Client: Which surface of the target does this nanobody cover? The target is the plant peptidyl-prolyl cis-trans isomerase FKBP20-1.

Target sequence: MGDAIDLSGDGGVLKKIVRSAKPDAISPSDDLPVVDVHYEGILAEDEKVFDTTREDNLVFSFELGTGSVIRSWDIALKTMKVGEVAKITCKPEYAYGRAGSPPDIPPDATLIFEVELVACRPRKGASVGSVSEERARLEDLKKQREIAAAAKEDDKKKREEAKAAAAARIQAKLDAKKGPGKGKGKGKAK

Starting nanobody: QVQLQESGGGLVQAGGSLRLSCAASGTISRFGSVGWYRQAPGKEREFVAAIQRIGPPLYADSVKGRFTISRDNAKNTVYLQMNSLKPEDTAVYYCAVSNGDDFGEGEVDYWGQGTQVTVSS

The predicted pose of the binder on its target:
């Protein structure tokens, strides 16, 4: 069916939405890089289930962008919203490649996951809210100080350029008065 | 509650090989990360290798190309194949598991009792 999305650009990671999230659902972000997922994974060749979180109903949690999961998952989970369920088809180049993952995943296996994004969370030990807000305020103050310093340097540069331009005008005016041995030549001023 | 039992340590000549095993009392495939730390006398415990539930194996730079981590889910066992051993690899090796994917030392949920590896020159 025509609803699959090519996330990798080479057909290596395909996504088909099974259940849409609400339009305003949150997604993973730099502040919420830890994701909680439910999934079931099968081998495409024989549909054998090699792993599932559904039997004990415990989520699997990981941090995006750290290389802690197969590449297809880093690509696909970044596109999901909390509450979304998607079918992710992963070619071996985006999964376990020629090595596989013995004993359950053979060499060159294409994998199919049905993934539910259950939650996005901050890194362990991080605090969302007042600590993050205070850090953001401190970073904003640091940035404002940097901008003010750059503005001061830019203003200094403009004053020096204005001084040089003024000096050049004075010199040109002086040259026009002292040196018009050619008579009434055109005075050029800038 | 999970119990971890290491085996396979011992004395080996430099350049030799050892294979460590870690048997778990629980279903090892359920953990986000399983792997190994080591501690030499007078030094801090350091990461060696880990397998992630849905990810590639991770290795400390000092062991890449020489050590290989693997697992056997049916036996609830994690292995560390150690080749080209050096005297610097002498340490107590600890099996470890984490419920999540973060295998940092403070994030490990269960530790084994350790197995001694001694590499003589």
């Amino acid at each position: 069916m025509g609803d699959a999305i090519d996330l990798s650009g080479d057909g290596g990671v395909l996504k088909k939405i099974v259940r849409s999230a609400k339009p305003d659902a949150i997604s993973p972000s730099d502040d919420l890089p830890v994701v909680d997922v439910h999934y079931e994974g099968i081998l495409a060749e024989d549909e054998k289930v090699f792993d599932t979180t559904r039997e004990d109903n415990l989520v699997f949690s990981f941090e995006l962008g750290t290389g802690s999961v197969i590449r297809s998952w880093d690509i696909a989970l970044k596109t999901m919203k909390v509450g979304e369920v998607a079918k992710i088809t992963c070619k071996p180049e985006y999964a376990y490649g020629r090595a596989g993952s013995p004993p359950d995943i053979p060499p060159d296996a294409t994998l199919i996951f049905e993934v539910e994004l259950v939650a996005c969370r901050p890194r362990k030990g991080a605090s969302v809210g007042s600590v993050s807000e205070e850090r953001a305020r401190l970073e904003d103050l640091k940035k404002q100080r940097e901008i003010a310093a750059a503005a001061k340097e830019d203003d200094k540069k403009k004053r020096e350029e204005a001084k040089a331009a003024a000096a050049a005008r004075i010199q040109a005016k002086l040259d026009a008065k002292k040196g018009p041995g050619k008579g009434k030549g055109k005075g050029k001023a800038k | 509650q999970v119990q971890l039992q290491e085996s396979g340590g011992g004395l080996v000549q430099a350049g030799g090989s050892l294979r460590l095993s870690c048997a778990a009392s629980g279903t090892i495939s359920r953990f986000g990360s399983v792997g190994w730390y080591r501690q030499a006398p007078g030094k801090e415990r350091e990461f060696v290798a880990a397998i992630q539930r849905i990810g590639p194996p991770l290795y400390a730079d000092s062991v890449k190309g020489r050590f290989t981590i693997s697992r056997d889910n049916a036996k609830n066992t994690v292995y560390l194949q150690m080749n080209s051993l050096k005297p610097e690899d002498t340490a107590v090796y600890y099996c470890a598991v984490s419920n999540g994917d973060d295998f940092g030392e403070g994030e490990v949920d269960y530790w084994g009792q350790g197995t001694q590896v001694t590499v003589s020159s």

Consultant: It covers a pocket lined by target Tyr39, Phe60, Val69, Ile70, Trp73, Tyr96 and Phe113, plus the neighbouring strand and loops, which carry acidic residues such as Asp51 and Asp56. Numbering runs sequentially along each chain, with no antibody scheme. All structures and effects here come from structure prediction, without any binding measurements.

Client: Binder Arg53, in CDR2, forms a salt bridge with target Asp51, hydrogen-bonds to Tyr39 and the Thr52 backbone, and rests against Phe60. Does p.Arg53Trp make the nanobody bind better?

Consultant: No, it is predicted to bind far worse, and the starting design remains our reference, the best so far. The candidate finds no reliable placement. Tryptophan probably cannot replace arginine's charge or its reach to those polar partners.

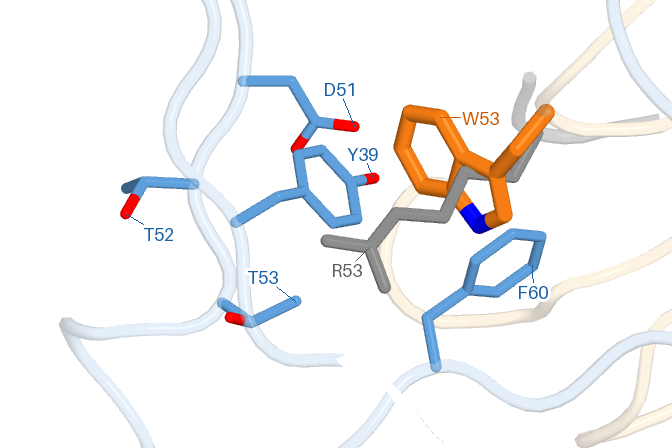
Close-up of p.Arg53Trp with target Tyr39, Asp51, Thr52 and Phe60, showing the old side chain in gray, the new in orange and target residues in blue. Each close-up shows one of several predicted models, with close polar atoms joined by dashes; only those that persist from model to model count as bonds in the text.

Client: Binder Pro56, in CDR2, only grazes target Gly67, Val69 and Ile70. What is the net effect of p.Pro56Tyr?

Consultant: A net gain in predicted binding, so this candidate becomes the reference. The binder shifts, and Tyr56 lies against target Ile70 and Tyr96 while hydrogen-bonding to the backbone of Arg71 and Ala95. A long aromatic side chain with a polar tip seems to suit a rim offering both hydrophobic surface and exposed backbone.

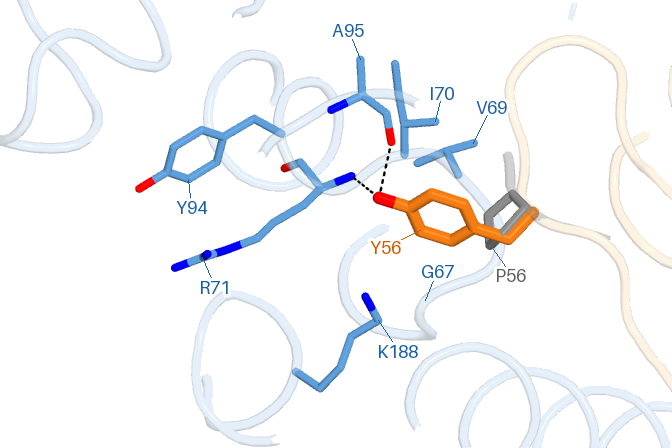
Close-up of p.Pro56Tyr with target Gly67, Val69, Ile70, Arg71 and Ala95.

Client: The backbone of binder Gly55, in CDR2, hydrogen-bonds to target Tyr96. Could p.Gly55Ala give a tighter hold?

Consultant: No, the modelled hold is much looser. The bond survives, but the binder moves and its Gln52 loses its packing against target Ser68. This spot may lack room for even a methyl group, or need a backbone shape that favors glycine.

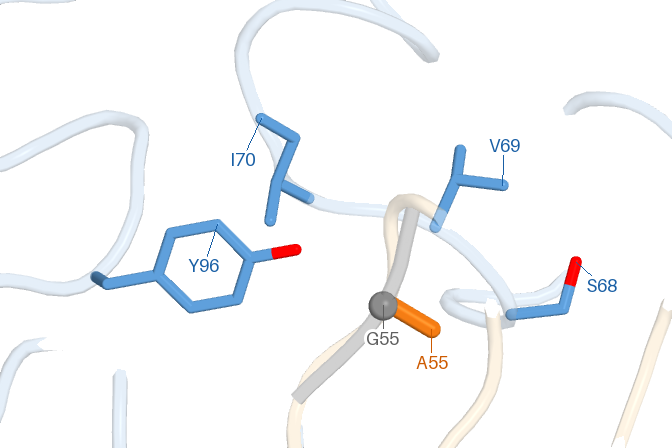
Close-up of p.Gly55Ala with target Ser68, Val69, Ile70 and Tyr96.

Client: Binder Arg53 has its polar links to target Tyr39, Asp51 and Thr52, and its contact with Phe60. True or false: p.Arg53Leu would boost affinity.

Consultant: False; predicted affinity falls steeply, and no dependable pose emerges. Leucine, like tryptophan, could in principle pack against Phe60, so the two results suggest that arginine's charge and hydrogen bonding are what matter.

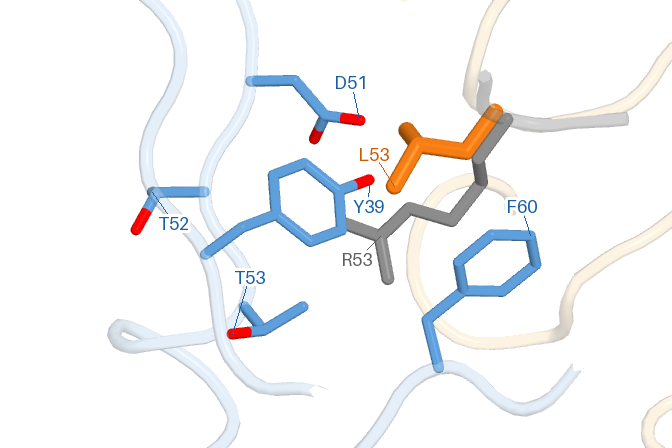
Close-up of p.Arg53Leu with target Tyr39, Asp51, Thr52 and Phe60.

Client: Binder Gly55 bonds to target Tyr96, while binder Tyr59, also in CDR2, has no consistent contact. Does p.Gly55Ser + p.Tyr59Leu improve binding?

Consultant: No, predicted binding is worse. Ser55 keeps the backbone bond and Leu59 makes no lasting contact, but the binder adopts a different pose. Losing glycine is the likely cause, given the alanine result, though this pair cannot separate the substitutions. The contacts don't explain why the loss is milder here.

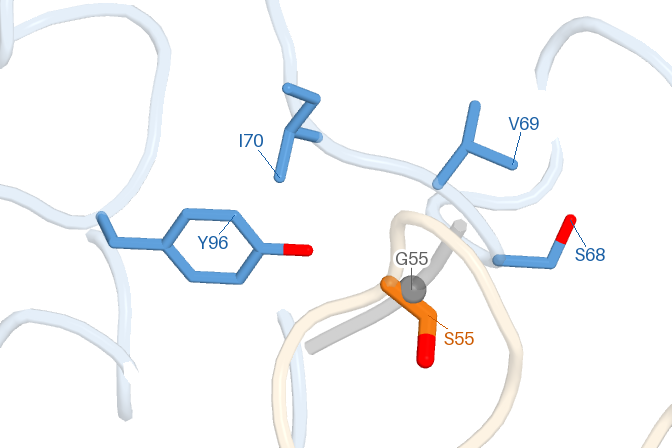
Close-up of p.Gly55Ser with target Ser68, Val69, Ile70 and Tyr96.

Client: What is the net effect of p.Gly55Tyr, at that same binder glycine bonded to target Tyr96?

Consultant: A large net loss in computed binding, with no trustworthy placement. If a methyl group already disturbs this part of the loop, an aromatic ring is presumably harder still to accommodate.

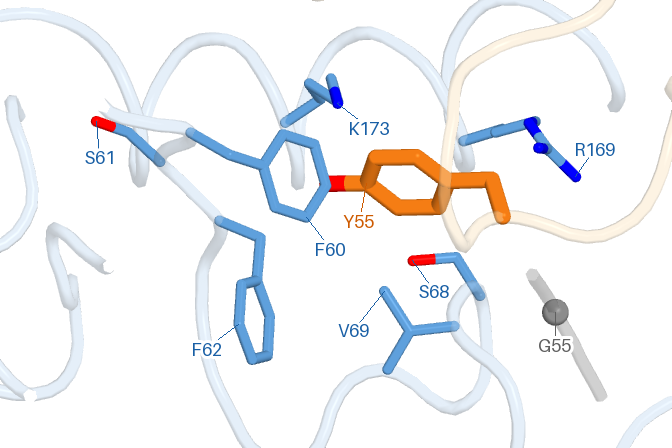
Close-up of p.Gly55Tyr with target Phe60, Ser61, Phe62, Ser68 and Val69.

Client: Binder Gln52, in CDR2, sits against target Ser68. Could p.Gln52Arg tighten the hold?

Consultant: No, a looser hold is predicted. Arg52 still touches Ser68, but the pose shifts and the new charge gains no salt bridge. It may be too long for this spot, though the contacts alone don't settle that.

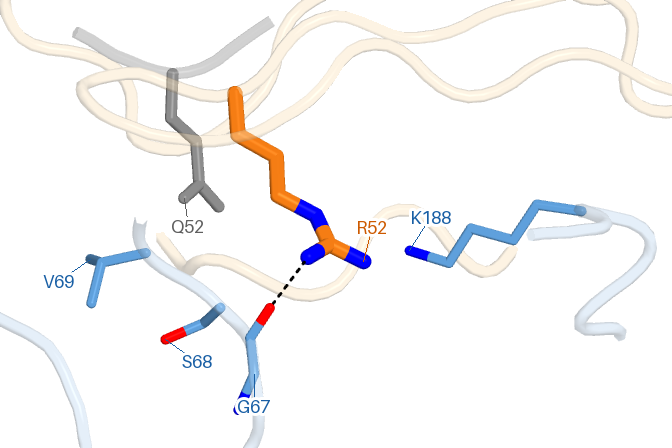
Close-up of p.Gln52Arg with target Gly67, Ser68 and Val69.

Client: Binder Glu107, in CDR3, makes a salt bridge with target Lys124. True or false: p.Glu107Ala would raise affinity.

Consultant: False; expected affinity stays about level, and the reference is unchanged. The pose shifts and Ala107 has no regular partner. The bridge apparently contributes little, as is common for ion pairs exposed to water.

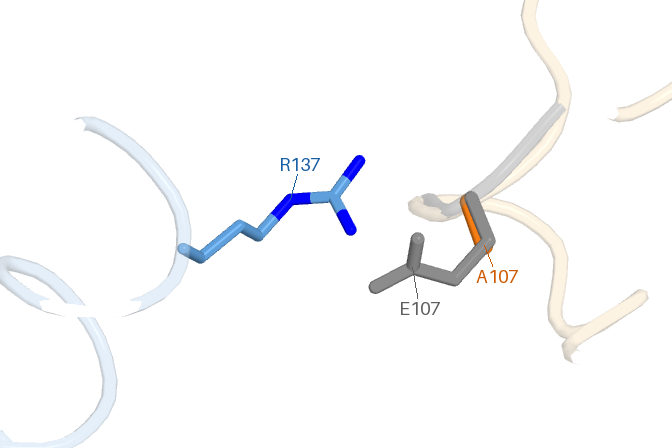
Close-up of p.Glu107Ala with target Arg137.

Client: Binder Asp102, in CDR3, has no stable contact with the target. Does p.Asp102Asn make it bind better?

Consultant: No, predicted binding stays about the same, so the substitution is not kept. With a shift in pose, Asn102 just brushes target Arg135. The negative charge here seems dispensable.

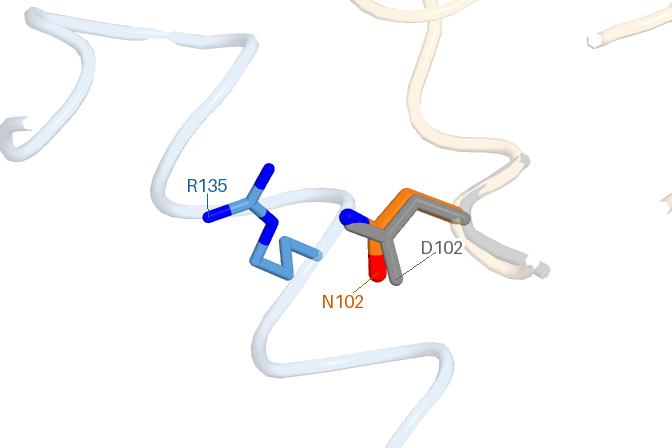
Close-up of p.Asp102Asn with target Arg135.

Client: What is the net effect of p.Gly55Gln, where the binder's backbone meets target Tyr96?

Consultant: A large predicted loss, and the candidate has no convincing pose. A flexible polar side chain does no better than the aromatic one, which points to a need for glycine itself.

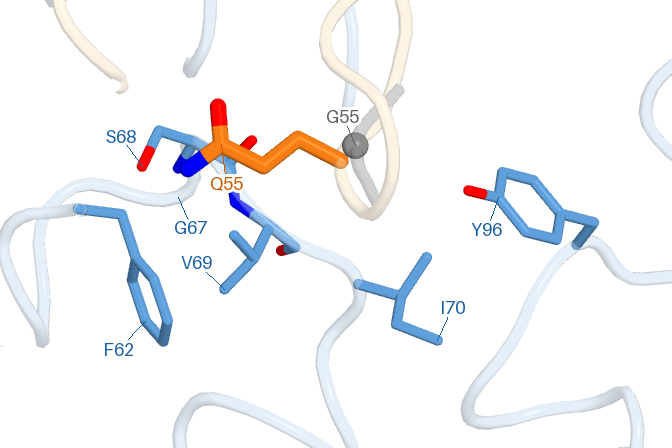
Close-up of p.Gly55Gln with target Ser68, Val69, Ile70 and Tyr96.

Client: Binder Ile54, in CDR2, nestles among target Tyr39, Phe60, Ile70, Trp73 and Phe113, with a backbone-to-backbone hydrogen bond to Ile70. Binder Gly100, in CDR3, grazes target Ser61. Could p.Ile54Tyr + p.Gly100Val give a tighter hold?

Consultant: No, the predicted hold is far looser, with no reliable placement. Tyrosine may overfill a pocket that fits isoleucine, but valine could also crowd or stiffen CDR3, so neither can be blamed alone.

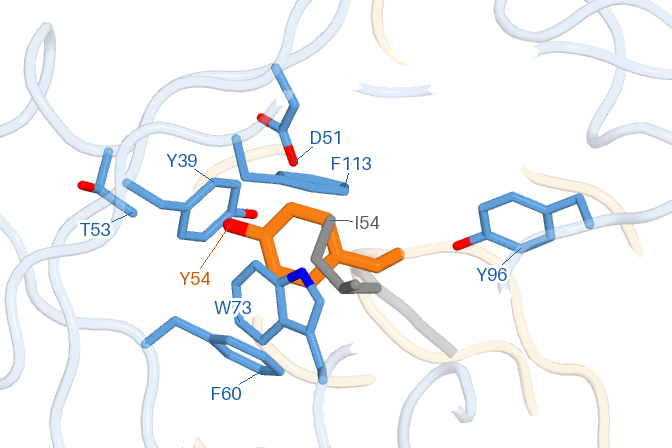
Close-up of p.Ile54Tyr with target Tyr39, Phe60, Trp73, Tyr96 and Phe113.

Client: Binder Tyr59 has no persistent target contact. True or false: p.Tyr59Phe would boost affinity.

Consultant: False; computed affinity is roughly level, and the reference stands. The pose shifts, but Phe59 also stays out of the interface, so the hydroxyl seems to matter little.

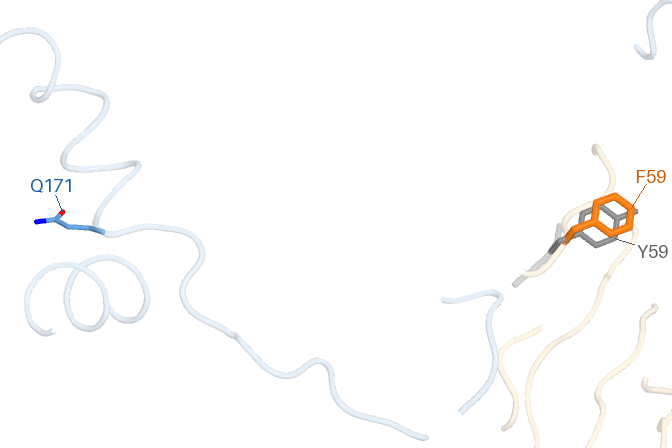
Close-up of p.Tyr59Phe with target Gln171.

Client: Binder Ile54 occupies the target's aromatic pocket, while binder Glu105, in CDR3, has no steady partner. Does p.Ile54Gln + p.Glu105Asp improve binding?

Consultant: No, it is predicted to bind far worse and finds no dependable pose. Burying a polar amide among hydrophobic residues is a likelier cause than shortening an unengaged acid, although the substitutions are not separated.

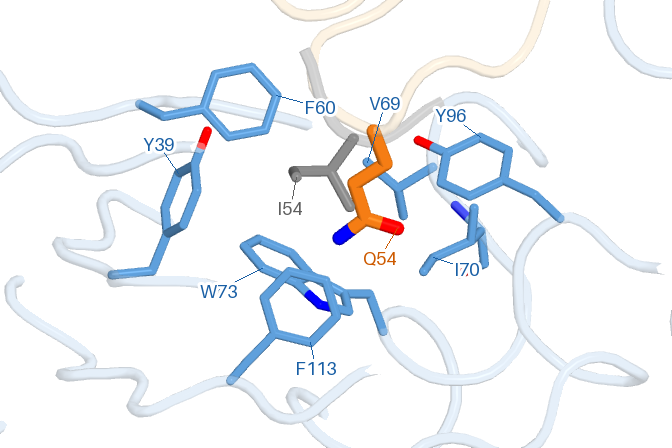
Close-up of p.Ile54Gln with target Tyr39, Phe60, Val69, Ile70, Trp73 and Phe113.

Client: Binder Leu58, in CDR2, makes no regular contact. Binder Asp101, in CDR3, touches target Phe62 and hydrogen-bonds to Ser68 and the backbone of Ser61 and Glu63. What is the net effect of p.Leu58Ile + p.Asp101Leu?

Consultant: A net gain in modelled binding, and both substitutions enter the reference. Leu101 gives up those hydrogen bonds and packs against target Val34, Ser61 and Phe62, while Ile58 stays unengaged. The pose shifts, and binder Ile54 loses touch with Phe60. Covering a hydrophobic patch plausibly outweighs bonds that cost a charged residue its surrounding water, but an indirect contribution from Ile58 remains possible.

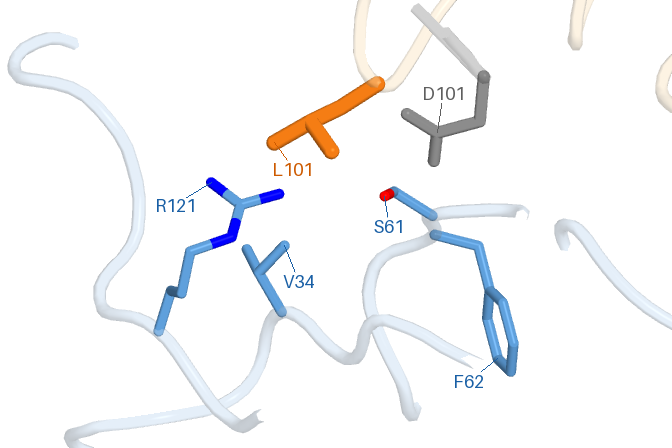
Close-up of p.Asp101Leu with target Val34, Ser61 and Phe62.

Client: Neither binder Tyr59 nor binder Asp102 has a lasting contact. Could p.Tyr59His + p.Asp102Glu tighten the hold?

Consultant: No, the predicted hold stays similar, and neither is kept. The pose shifts without either new residue engaging the target, consistent with both positions being peripheral.

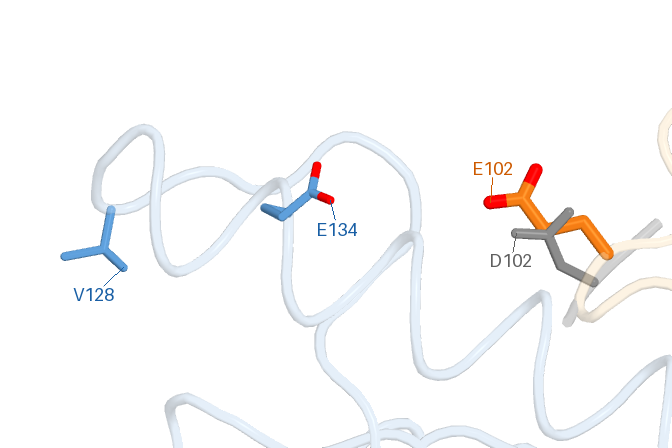
Close-up of p.Asp102Glu with target Val128 and Glu134.

Client: Binder Gly32, in CDR1, makes only glancing contact with target Phe60. True or false: p.Gly32Asp would raise affinity.

Consultant: True, predicted affinity goes up, and this becomes the reference. Asp32 rests against Phe60, and in the shifted pose binder Arg30 gains salt bridges to target Asp51 and Glu55, plus a backbone hydrogen bond to Asp56. Aspartate is no obvious partner for a phenyl ring, so the benefit may come partly from setting CDR1 where Arg30 can reach the acidic patch.

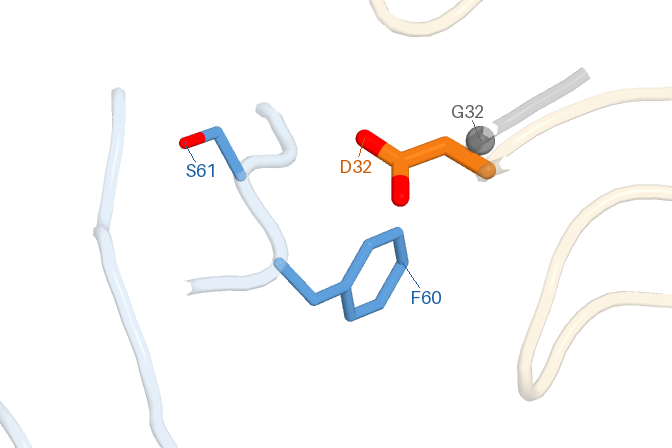
Close-up of p.Gly32Asp with target Phe60 and Ser61.

Client: In this reference, binder Gly55 still bonds to target Tyr96. Does p.Gly55Ala improve binding in this setting?

Consultant: No, predicted binding is again far worse. The bond persists and binder Leu101 gains contact with target Phe60, but the pose shifts. Binder Arg30 loses its backbone bond to target Asp56, and binder Gln52 loses both its Phe60 packing and its bond to the Ser68 backbone. The preference for glycine appears to outlast the changes around it.

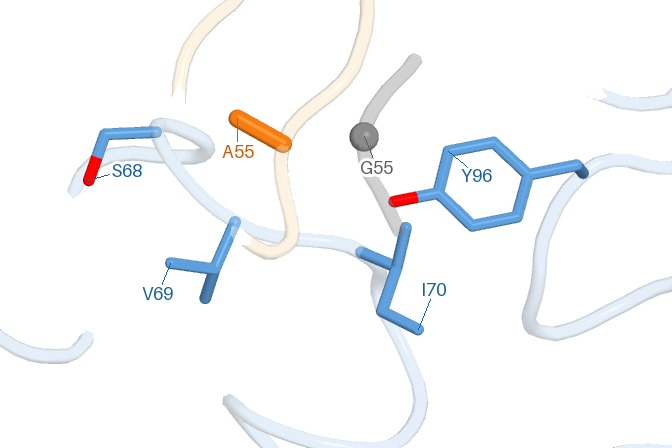
Close-up of p.Gly55Ala with target Ser68, Val69, Ile70 and Tyr96.

Client: Binder Tyr56 lies against target Ile70 and Tyr96 and bonds to the backbone of Arg71 and Ala95. What is the net effect of p.Tyr56Pro?

Consultant: A large net loss in predicted binding. Pro56 packs only against target Val69. As the binder shifts, its Arg30 and Gln52 lose the same contacts as in the previous candidate, though Gln52 now leans on target Ser68. Tyrosine probably both grips the rim and steadies the wider interface.

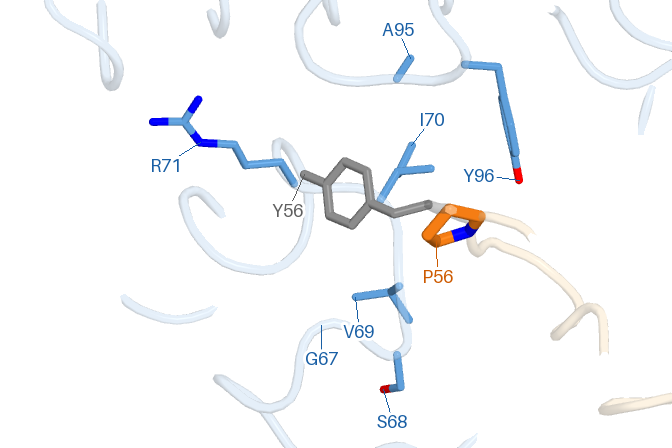
Close-up of p.Tyr56Pro with target Val69, Ile70, Arg71, Ala95 and Tyr96.

Client: Which design is best overall?

Consultant: The one carrying p.Gly32Asp + p.Pro56Tyr + p.Leu58Ile + p.Asp101Leu. It is predicted to bind far better than the start, with moderate confidence in the modelled interface.

Final nanobody: QVQLQESGGGLVQAGGSLRLSCAASGTISRFDSVGWYRQAPGKEREFVAAIQRIGYPIYADSVKGRFTISRDNAKNTVYLQMNSLKPEDTAVYYCAVSNGLDFGEGEVDYWGQGTQVTVSS

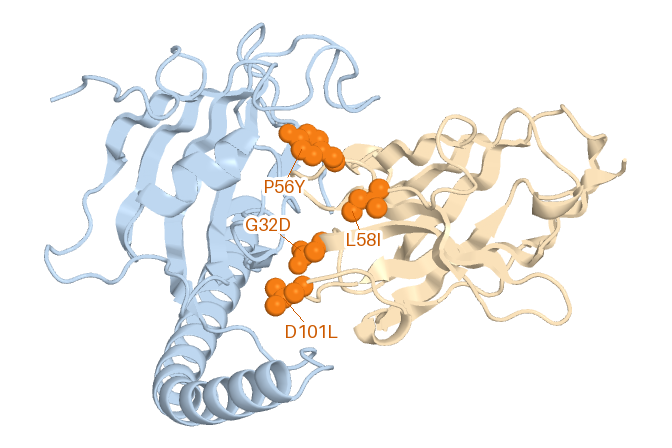
The whole final complex, with the target in pale blue, the binder in pale orange and side chains that differ from the start as orange spheres.

Client: So what does this target want from a binder?

Consultant: The predictions favor an interface centred on CDR2. Binder Arg53 supplies a long, positive hydrogen-bond donor for target Asp51, Tyr39 and Thr52. Binder Ile54 fills the aromatic pocket with a medium-sized hydrophobic side chain, although its alternatives appear only in paired substitutions. Position 55 needs glycine, and position 56 favors tyrosine, whose ring and hydroxyl suit the rim around target Ile70 and Tyr96.

Around that core, they favor binder Asp32 beside target Phe60, binder Arg30 facing the acidic patch, and probably a hydrophobic residue at binder position 101, against target Val34 and Phe62. Binder positions 59, 102 and 107 seem to offer little. The predictions argue against replacing Arg53 with a hydrophobic residue, adding any side chain at 55, or placing proline at 56 or arginine at 52, and more tentatively against bulky or polar residues at 54.